# Substitutions in a nanobody against a CopG family transcriptional regulator

The target is a CopG family transcriptional regulator from the Cyanobacteriota/Melainabacteria group, and the binder is a 118-residue nanobody.

Target sequence: MKRQTATKVAKPKVSLDMSVIQRLDESLPLQTDEWNRAEQLLMQLTEFAPNSLVMEVVNAIAVYADDQARRGYILGQEDLAKELKQRVA

Starting binder: EVQLVESGGGLVQPGGSLRLSCTASGMISLPFTMGWYRQAPGNQRELAATIFLTFITNYADSVKGRFTISRDKNTVYLQMNSLKPEDTAVYYCHLKQPYRRDGPREYWGQGTQVTVSS

Predicted complex (target, then binder):
Amino acid sequence: MKRQTATKVAKPKVSLDMSVIQRLDESLPLQTDEWNRAEQLLMQLTEFAPNSLVMEVVNAIAVYADDQARRGYILGQEDLAKELKQRVA
Amino acid sequence: EVQLVESGGGLVQPGGSLRLSCTASGMISLPFTMGWYRQAPGNQRELAATIFLTFITNYADSVKGRFTISRDKNTVYLQMNSLKPEDTAVYYCHLKQPYRRDGPREYWGQGTQVTVSS
Repeated sequence: MKRQTATKVAKPKVSLDMSVIQRLDESLPLQTDEWNRAEQLLMQLTEFAPNSLVMEVVNAIAVYADDQARRGYILGQEDLAKELKQRVA
Repeated sequence: EVQLVESGGGLVQPGGSLRLSCTASGMISLPFTMGWYRQAPGNQRELAATIFLTFITNYADSVKGRFTISRDKNTVYLQMNSLKPEDTAVYYCHLKQPYRRDGPREYWGQGTQVTVSS
């Protein structure tokens, strides 16, 4: 019965050492030109939506961005580890 | 590590004004709420004012219309006008990021004394 029709790729684990989390926080600034533009648009949205909804949207995006940064860090470490093994081999 | 550096407290006569400031040191990568809580002797610490982003504000009823919170990047300001003796308290700067996957982050300043007396 069971044959894989497609392999589902597992998401990277997002559990990181606290020193790495601190370095990510310190190297990934929130206050960029892109964020400042987004913030102006969010301010305009409060003319049409409750502040609580705008806050929920921003918080959801923040969680998503934090997860993506951590996943990118892990994938970068995995790629480097593979490259180092190939050089030694 | 985020650290909060406060300034602007002091002694003022009733009806006077003070401007508090608080700067979050370090680079902060995610949205956060900043503001002030205050604690008079013998009382619980209570919210005075908060700001999320640069424009979503919240005020205790006791300060509405007299206090104005504003923010420029990682620095928040509390303009306190028409001060009353009941505003006398230690004012603590506060920063919160409740939506982090590794748990909420919350930071407090050391506090700055505001005294309103004739």

Residues are numbered sequentially along each chain, without an antibody numbering scheme. All structures and binding effects here are model predictions, so experiments might show something different.

The starting binder sits on a mostly helical surface. In CDR1, S29 lies against target D25 and L28, while L30 and P31 meet target A62. In CDR2, F52, L53, F55 and I56 cover a largely hydrophobic patch that includes target W35, L42, M43, M55 and V58, and T54 hydrogen-bonds to target E39. In CDR3, Y99 rests on target N59, and salt bridges join R100 and R105 to target D25, R101 to target D67, and D102 to target R70.

Each design is compared with its parent, the best design up to that point.

## S29G and F55L

If only changes that improve binding are worth keeping, does S29G with F55L qualify?

Result: It does not; predicted binding goes down. In the parent, binder S29 touches target D25 and L28, and F55 lies across target E39, L42, M43 and T46. Both replacements are smaller and may cover less surface, but the design has no reliable pose, and neither can be singled out.

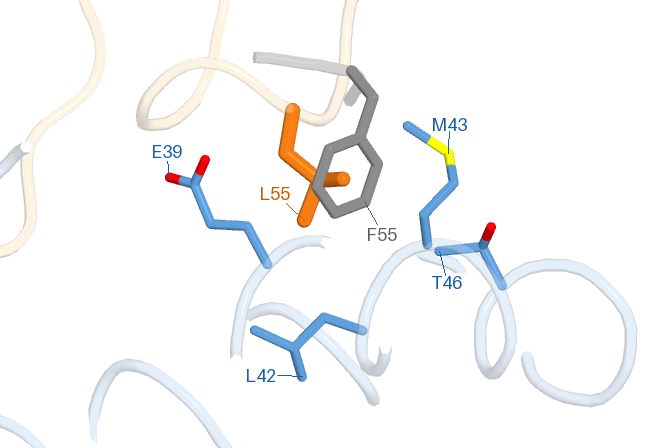
F55L beside target E39, L42, M43 and T46, with the old side chain gray, the new one orange and target residues blue. Throughout, dashed lines are the polar contacts of just the one model drawn; the text counts only contacts that most of the models share.

## Y99W

Does Y99W leave the binder holding the target better or worse than the parent?

Result: Better, by prediction. The CDR3 tyrosine meets only target N59, whereas tryptophan also reaches A62, V63 and D66. Its broader ring probably covers more of this helix, outweighing the loss of binder T54's backbone hydrogen bond to target E39. Y99W is carried forward in the new parent.

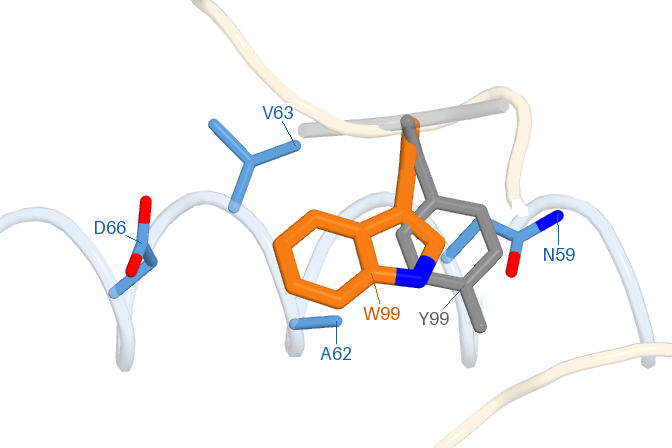
Y99W with target N59, A62, V63 and D66.

## L30R

Should I worry that L30R might harm binding?

Result: Yes, binding is predicted to worsen. In this parent, the CDR1 leucine nestles against the target's own L30 and W35. Arginine gives up that packing for a salt bridge to target D66. An exposed ion pair may be poor payment for lost hydrophobic contact.

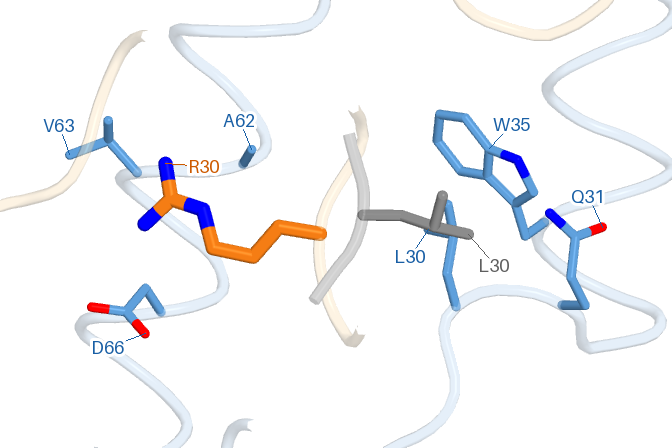
Binder L30R with target L30, W35 and D66.

## L53F

Is binding enhanced by L53F?

Result: No, it is predicted to be diminished. The CDR2 leucine touches target W35 and E39. Phenylalanine keeps these and adds L42 and V58, while binder T54 regains its backbone hydrogen bond and R100 pairs with target D66. These added contacts do not explain the decline.

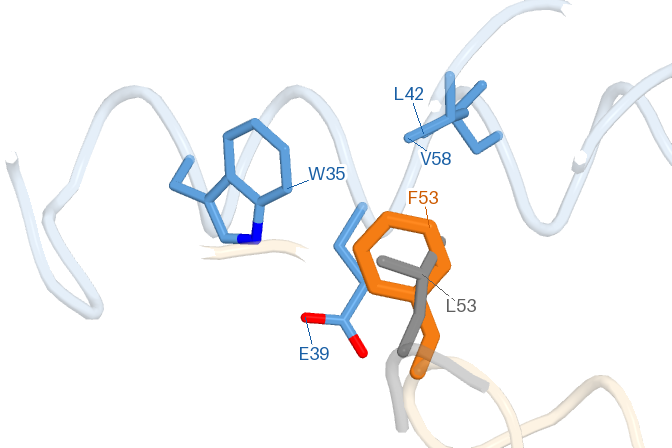
L53F with target W35, E39, L42 and V58.

## W99F

What does W99F do to binding?

Result: A large predicted decline. Phenylalanine retains target N59 but loses A62, V63 and D66, much like the original tyrosine. An aromatic ring alone seems insufficient here; the reach of tryptophan's fused rings is probably what counts.

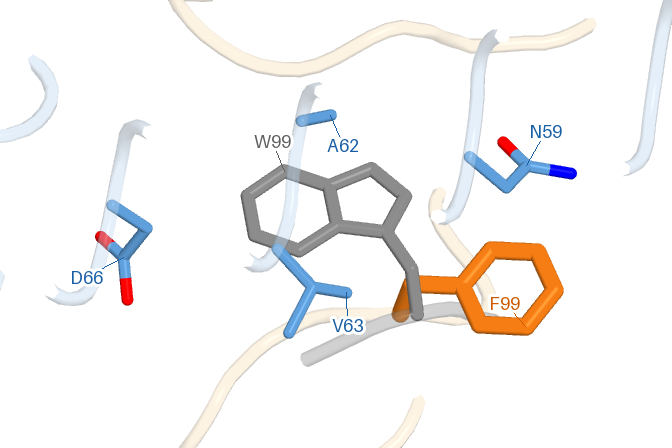
W99F with target N59, A62, V63 and D66.

## S29D and F52D

Does the design with S29D and F52D gain or lose affinity?

Result: It loses a great deal of predicted affinity. Binder S29 only grazes target D25 and L28, while F52 lies on target M55, V58 and N59. No dependable pose emerges for the aspartates. One could be repelled by D25 and the other could bury a charge on a greasy surface, but their effects cannot be separated.

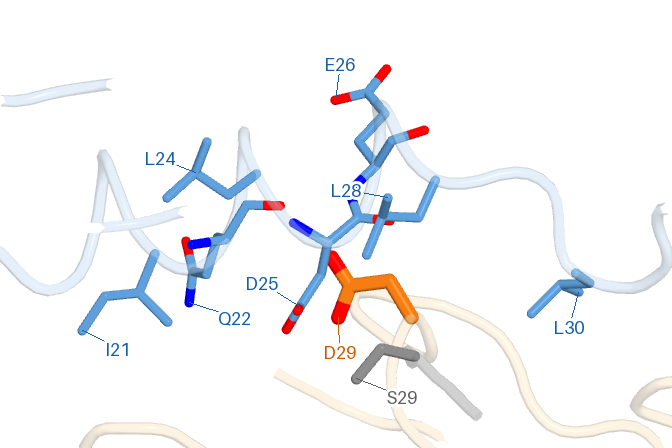
S29D laid onto the parent's pose, near target D25, E26 and L28.

## W99Y and R100Y

Does W99Y with R100Y earn a place as a binding improvement?

Result: It does not; computed binding falls. Back at binder position 99, tyrosine touches target N59 and V63 but misses A62 and D66. Y100 makes no lasting contact where arginine paired with target D25, and binder R101 loses its bridge to target D67. Lost packing and lost charge pairing may both contribute.

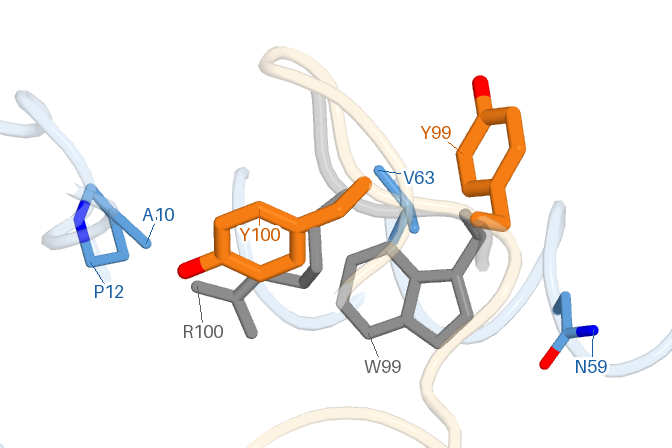
W99Y and R100Y with target A10, P12, N59 and V63, the old binder laid onto the new pose.

## F52H

Is binding better or worse with F52H?

Result: Far worse, in the model. The CDR2 phenylalanine rests on target M55, V58 and N59, and with histidine the binder cannot be placed reliably. A smaller, more polar ring probably suits the methionine and valine poorly, which would also fit the earlier design containing F52D.

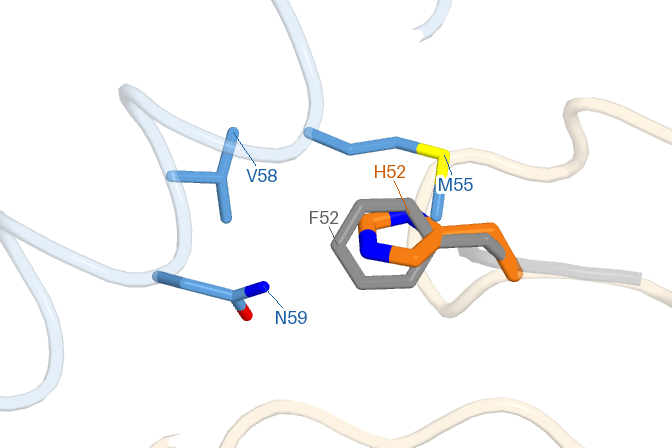
F52H laid onto the parent's pose, beside target M55, V58 and N59.

## T54H and R105Y

Is there reason to fear for binding with T54H and R105Y?

Result: No, the pair is predicted to enhance it. In CDR2, H54 keeps threonine's hydrogen bond to target E39 and adds packing and a backbone hydrogen bond there. In CDR3, Y105 gives up arginine's bridge to target D25, escapes its likely repulsion from target R70, and settles on target Q4.

CDR1 also adjusts: binder I28 and F32 now meet target L30, and M27 trades target E26 for M18. Binder W99 loses target V63. The gain cannot be assigned to either substitution alone, and both join W99 in the new parent.

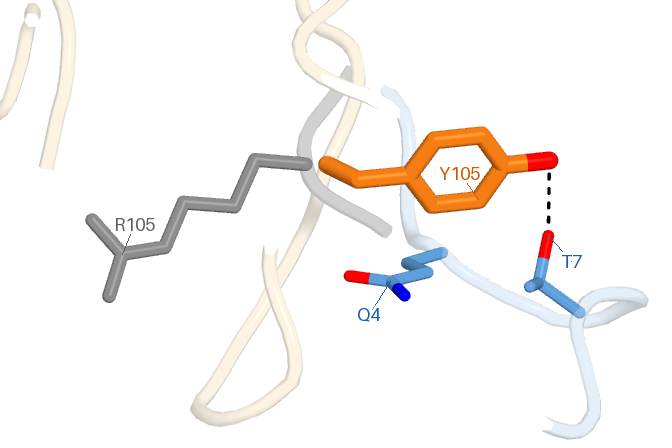
R105Y with target Q4 and T7, the old binder laid onto the new pose.

## P104F

Does P104F strengthen binding?

Result: No, modelled binding is greatly diminished. The CDR3 proline only brushes target Q4, and phenylalanine finds no stable partner. Elsewhere, binder F32 leaves target L30 and H54 loses its backbone bond to target E39. Proline may matter mainly because its constrained backbone shapes the loop.

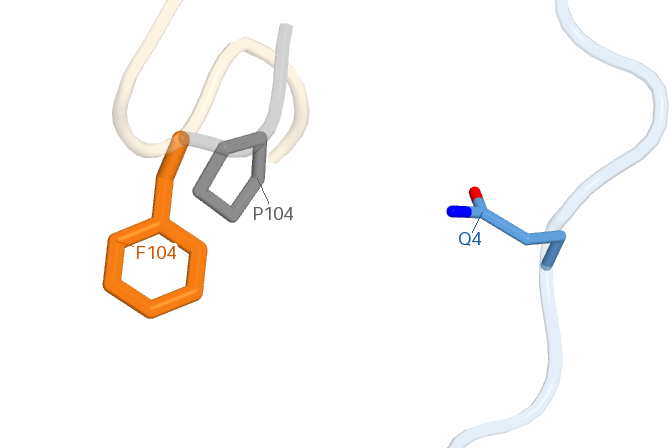
P104F near target Q4.

## M27P and F55Y

Briefly, what is the binding consequence of M27P with F55Y?

Result: A predicted decline. In CDR1, methionine lies along target M18, I21 and Q22, whereas proline meets Q22 and E26. Binder Y55 hydrogen-bonds to the backbone of target E39 and M43, but of phenylalanine's packing it keeps only M43. Both positions surrender hydrophobic contact, so either could be responsible.

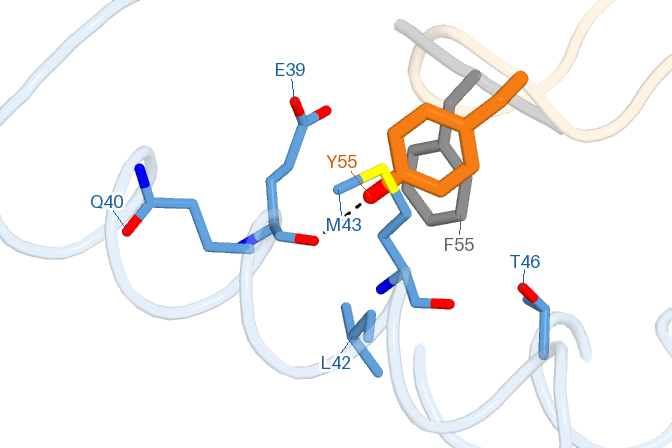
F55Y with target E39, L42, M43 and T46.

## W99K

Is affinity gained or lost with W99K?

Result: Much of the predicted affinity is lost. Tryptophan covers target N59, A62 and D66, while lysine holds no consistent contact, even with acidic D66 nearby. Binder I28 and F32 also come away from target L30. A flexible, charged chain apparently cannot replace the broad ring.

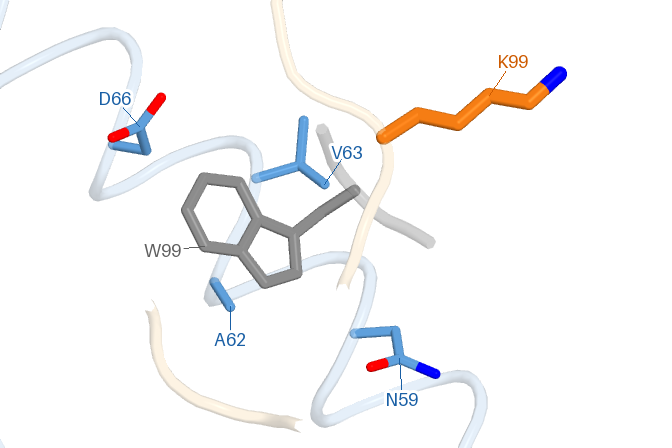
W99K with target N59, A62, V63 and D66.

## F32I

On a budget that allows only binding gains, does F32I make the cut?

Result: No; binding is expected to drop. The CDR1 phenylalanine touches target L30, but isoleucine makes no persistent contact, perhaps because it is too short. Binder I28 loses that leucine too, and a new hydrogen bond from S29 to target D25 seems not to compensate.

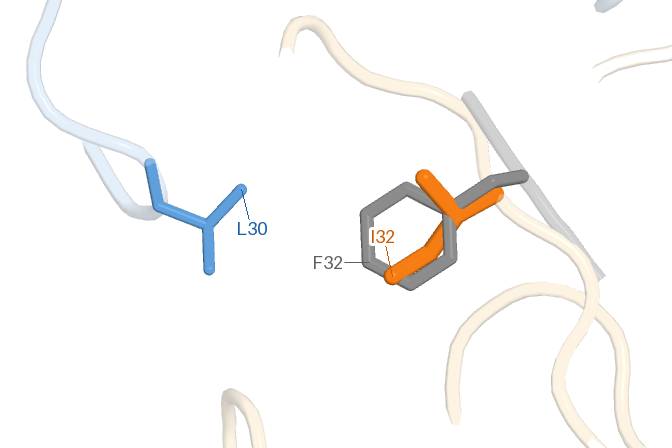
F32I near target L30.

## Y105E

Does Y105E bind better or worse than the parent?

Result: Worse, according to the prediction. Glutamate exchanges tyrosine's packing on target Q4 for a salt bridge to K11, also in a target loop. Binder F32 loses target L30, and R101 loses target V63. As with L30R, a new ion pair does not appear to repay lost packing.

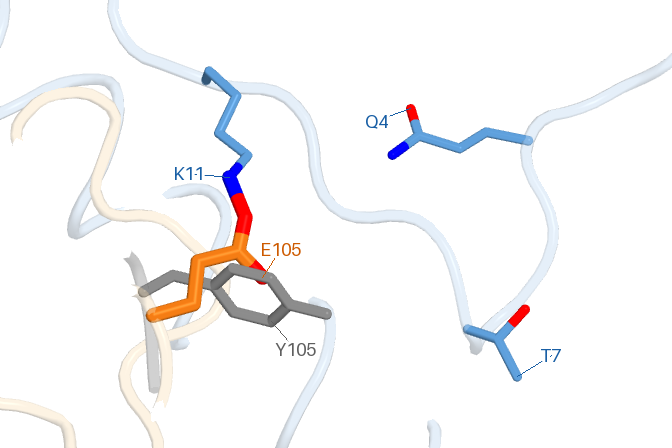
Y105E with target Q4, T7 and K11.

## T33F

Should I be concerned about binding with T33F?

Result: Yes, it is predicted to weaken. The CDR1 threonine scarcely reaches target M55, and phenylalanine makes fuller contact. However, binder M27 loses target M18 and Q22, and I28 loses target L30. The bulkier ring may improve its own contact while displacing the rest of the loop.

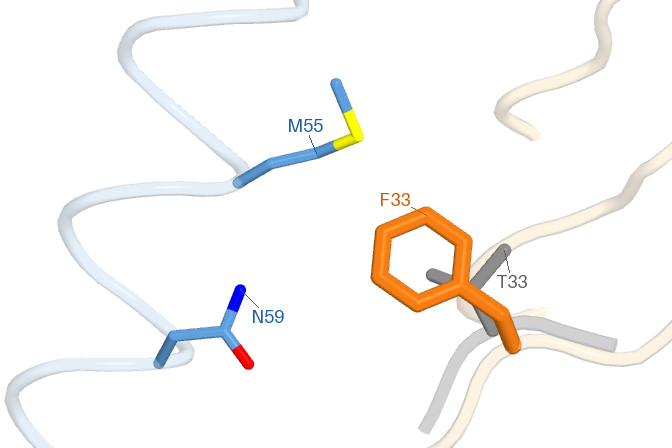
T33F with target M55 and N59.

## L30P and F32Y

Do L30P and F32Y together enhance binding?

Result: No, computed binding is reduced. Binder P30 keeps target W35 but loses target L30, and Y32 no longer holds that leucine either. Binder H54 also stops packing against target E39. Uncovering the target leucine is a plausible cost, though the share of each substitution is unknown.

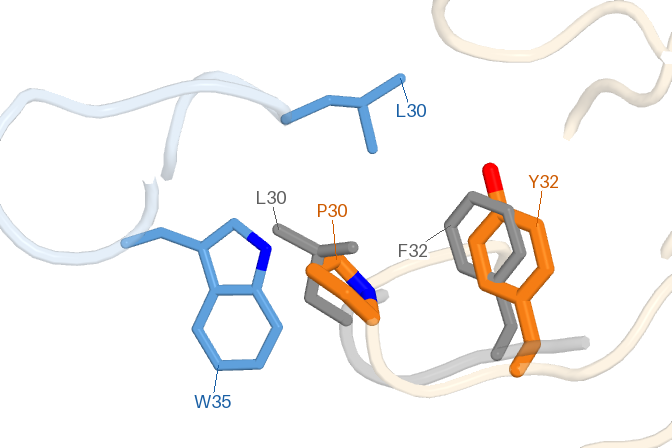
Binder L30P and F32Y with target L30 and W35.

## Y105L

How would you sum up the effect of Y105L on binding?

Result: A steep predicted decline. Leucine fails to keep tyrosine's contact with target Q4, and binder I28 and L30 both slip off target L30. Together with Y105E, this suggests that tyrosine's flat ring suits the position in this parent, and that hydrophobicity alone is not enough.

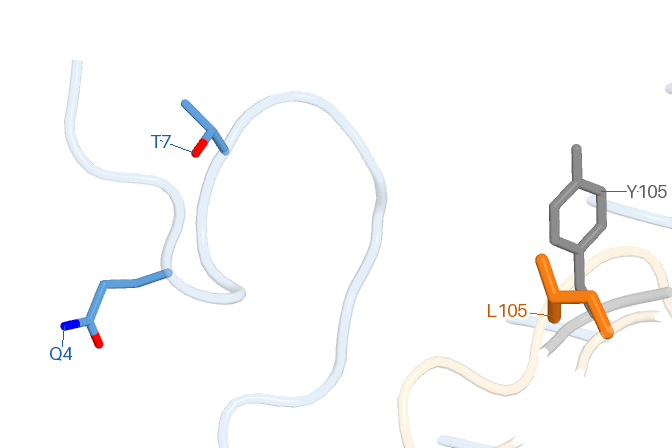
Y105L with target Q4 and T7.

## I56P

Does I56P raise or lower affinity?

Result: It lowers predicted affinity sharply. The CDR2 isoleucine sits against target N51 and M55, while proline makes only a backbone hydrogen bond to N51. Binder F55 gains target N51 but loses L42, and P31 loses target W35. Proline probably removes useful packing and alters the loop's shape.

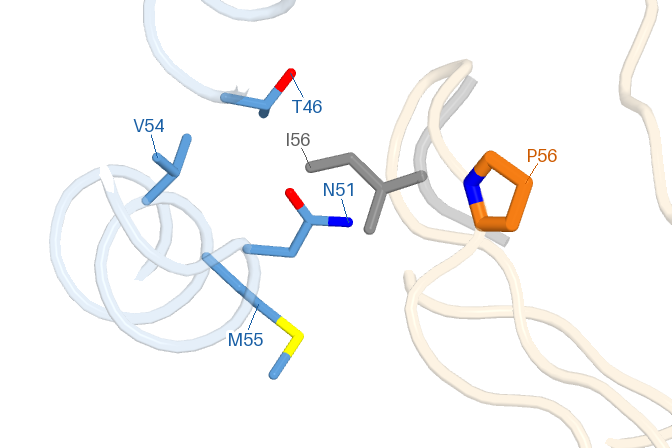
I56P with target T46, N51, V54 and M55.

## The final design

The best design carries T54H, Y99W and R105Y. It is predicted to bind far better than the starting binder, with moderate confidence in the modelled interface.

Final binder: EVQLVESGGGLVQPGGSLRLSCTASGMISLPFTMGWYRQAPGNQRELAATIFLHFITNYADSVKGRFTISRDKNTVYLQMNSLKPEDTAVYYCHLKQPWRRDGPYEYWGQGTQVTVSS

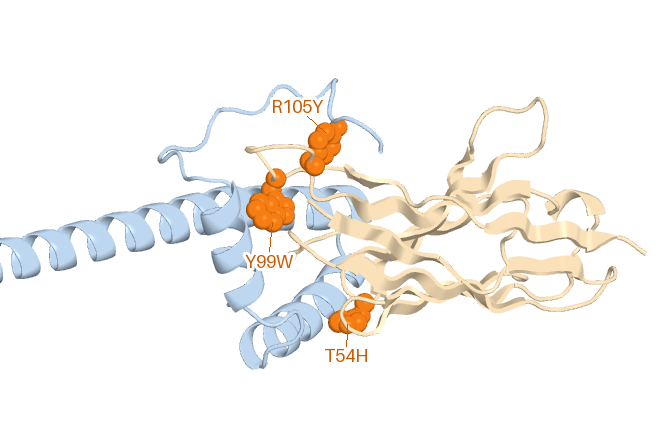
The final complex, with the target pale blue, the binder pale orange and the side chains that differ from the start as orange spheres.

## What this target wants from a binder

The predictions favor broad packing on the target's helices. The clearest preference is tryptophan at binder position 99, over target N59, A62 and D66, where tyrosine, phenylalanine and lysine all fare worse.

In CDR2, they favor F52 on target M55 and V58, leucine over phenylalanine at 53, and I56 on target N51 and M55. F55 covers target L42 and M43, although it is only changed alongside other residues. In CDR1, hydrophobic L30 and F32 are favored around target L30.

H54 at target E39 and Y105 at target Q4 are favored as a pair, with separate support for tyrosine over glutamate or leucine. P104 seems worth keeping despite its slight contact. Binder R100, R101 and D102 complement target D25, D66/D67 and R70 respectively, though none is tested alone.

The predictions argue against polar side chains at 52, proline at 56, extra bulk at 33, and trading packed side chains for salt bridges. A new contact is best judged together with what the rest of the interface loses.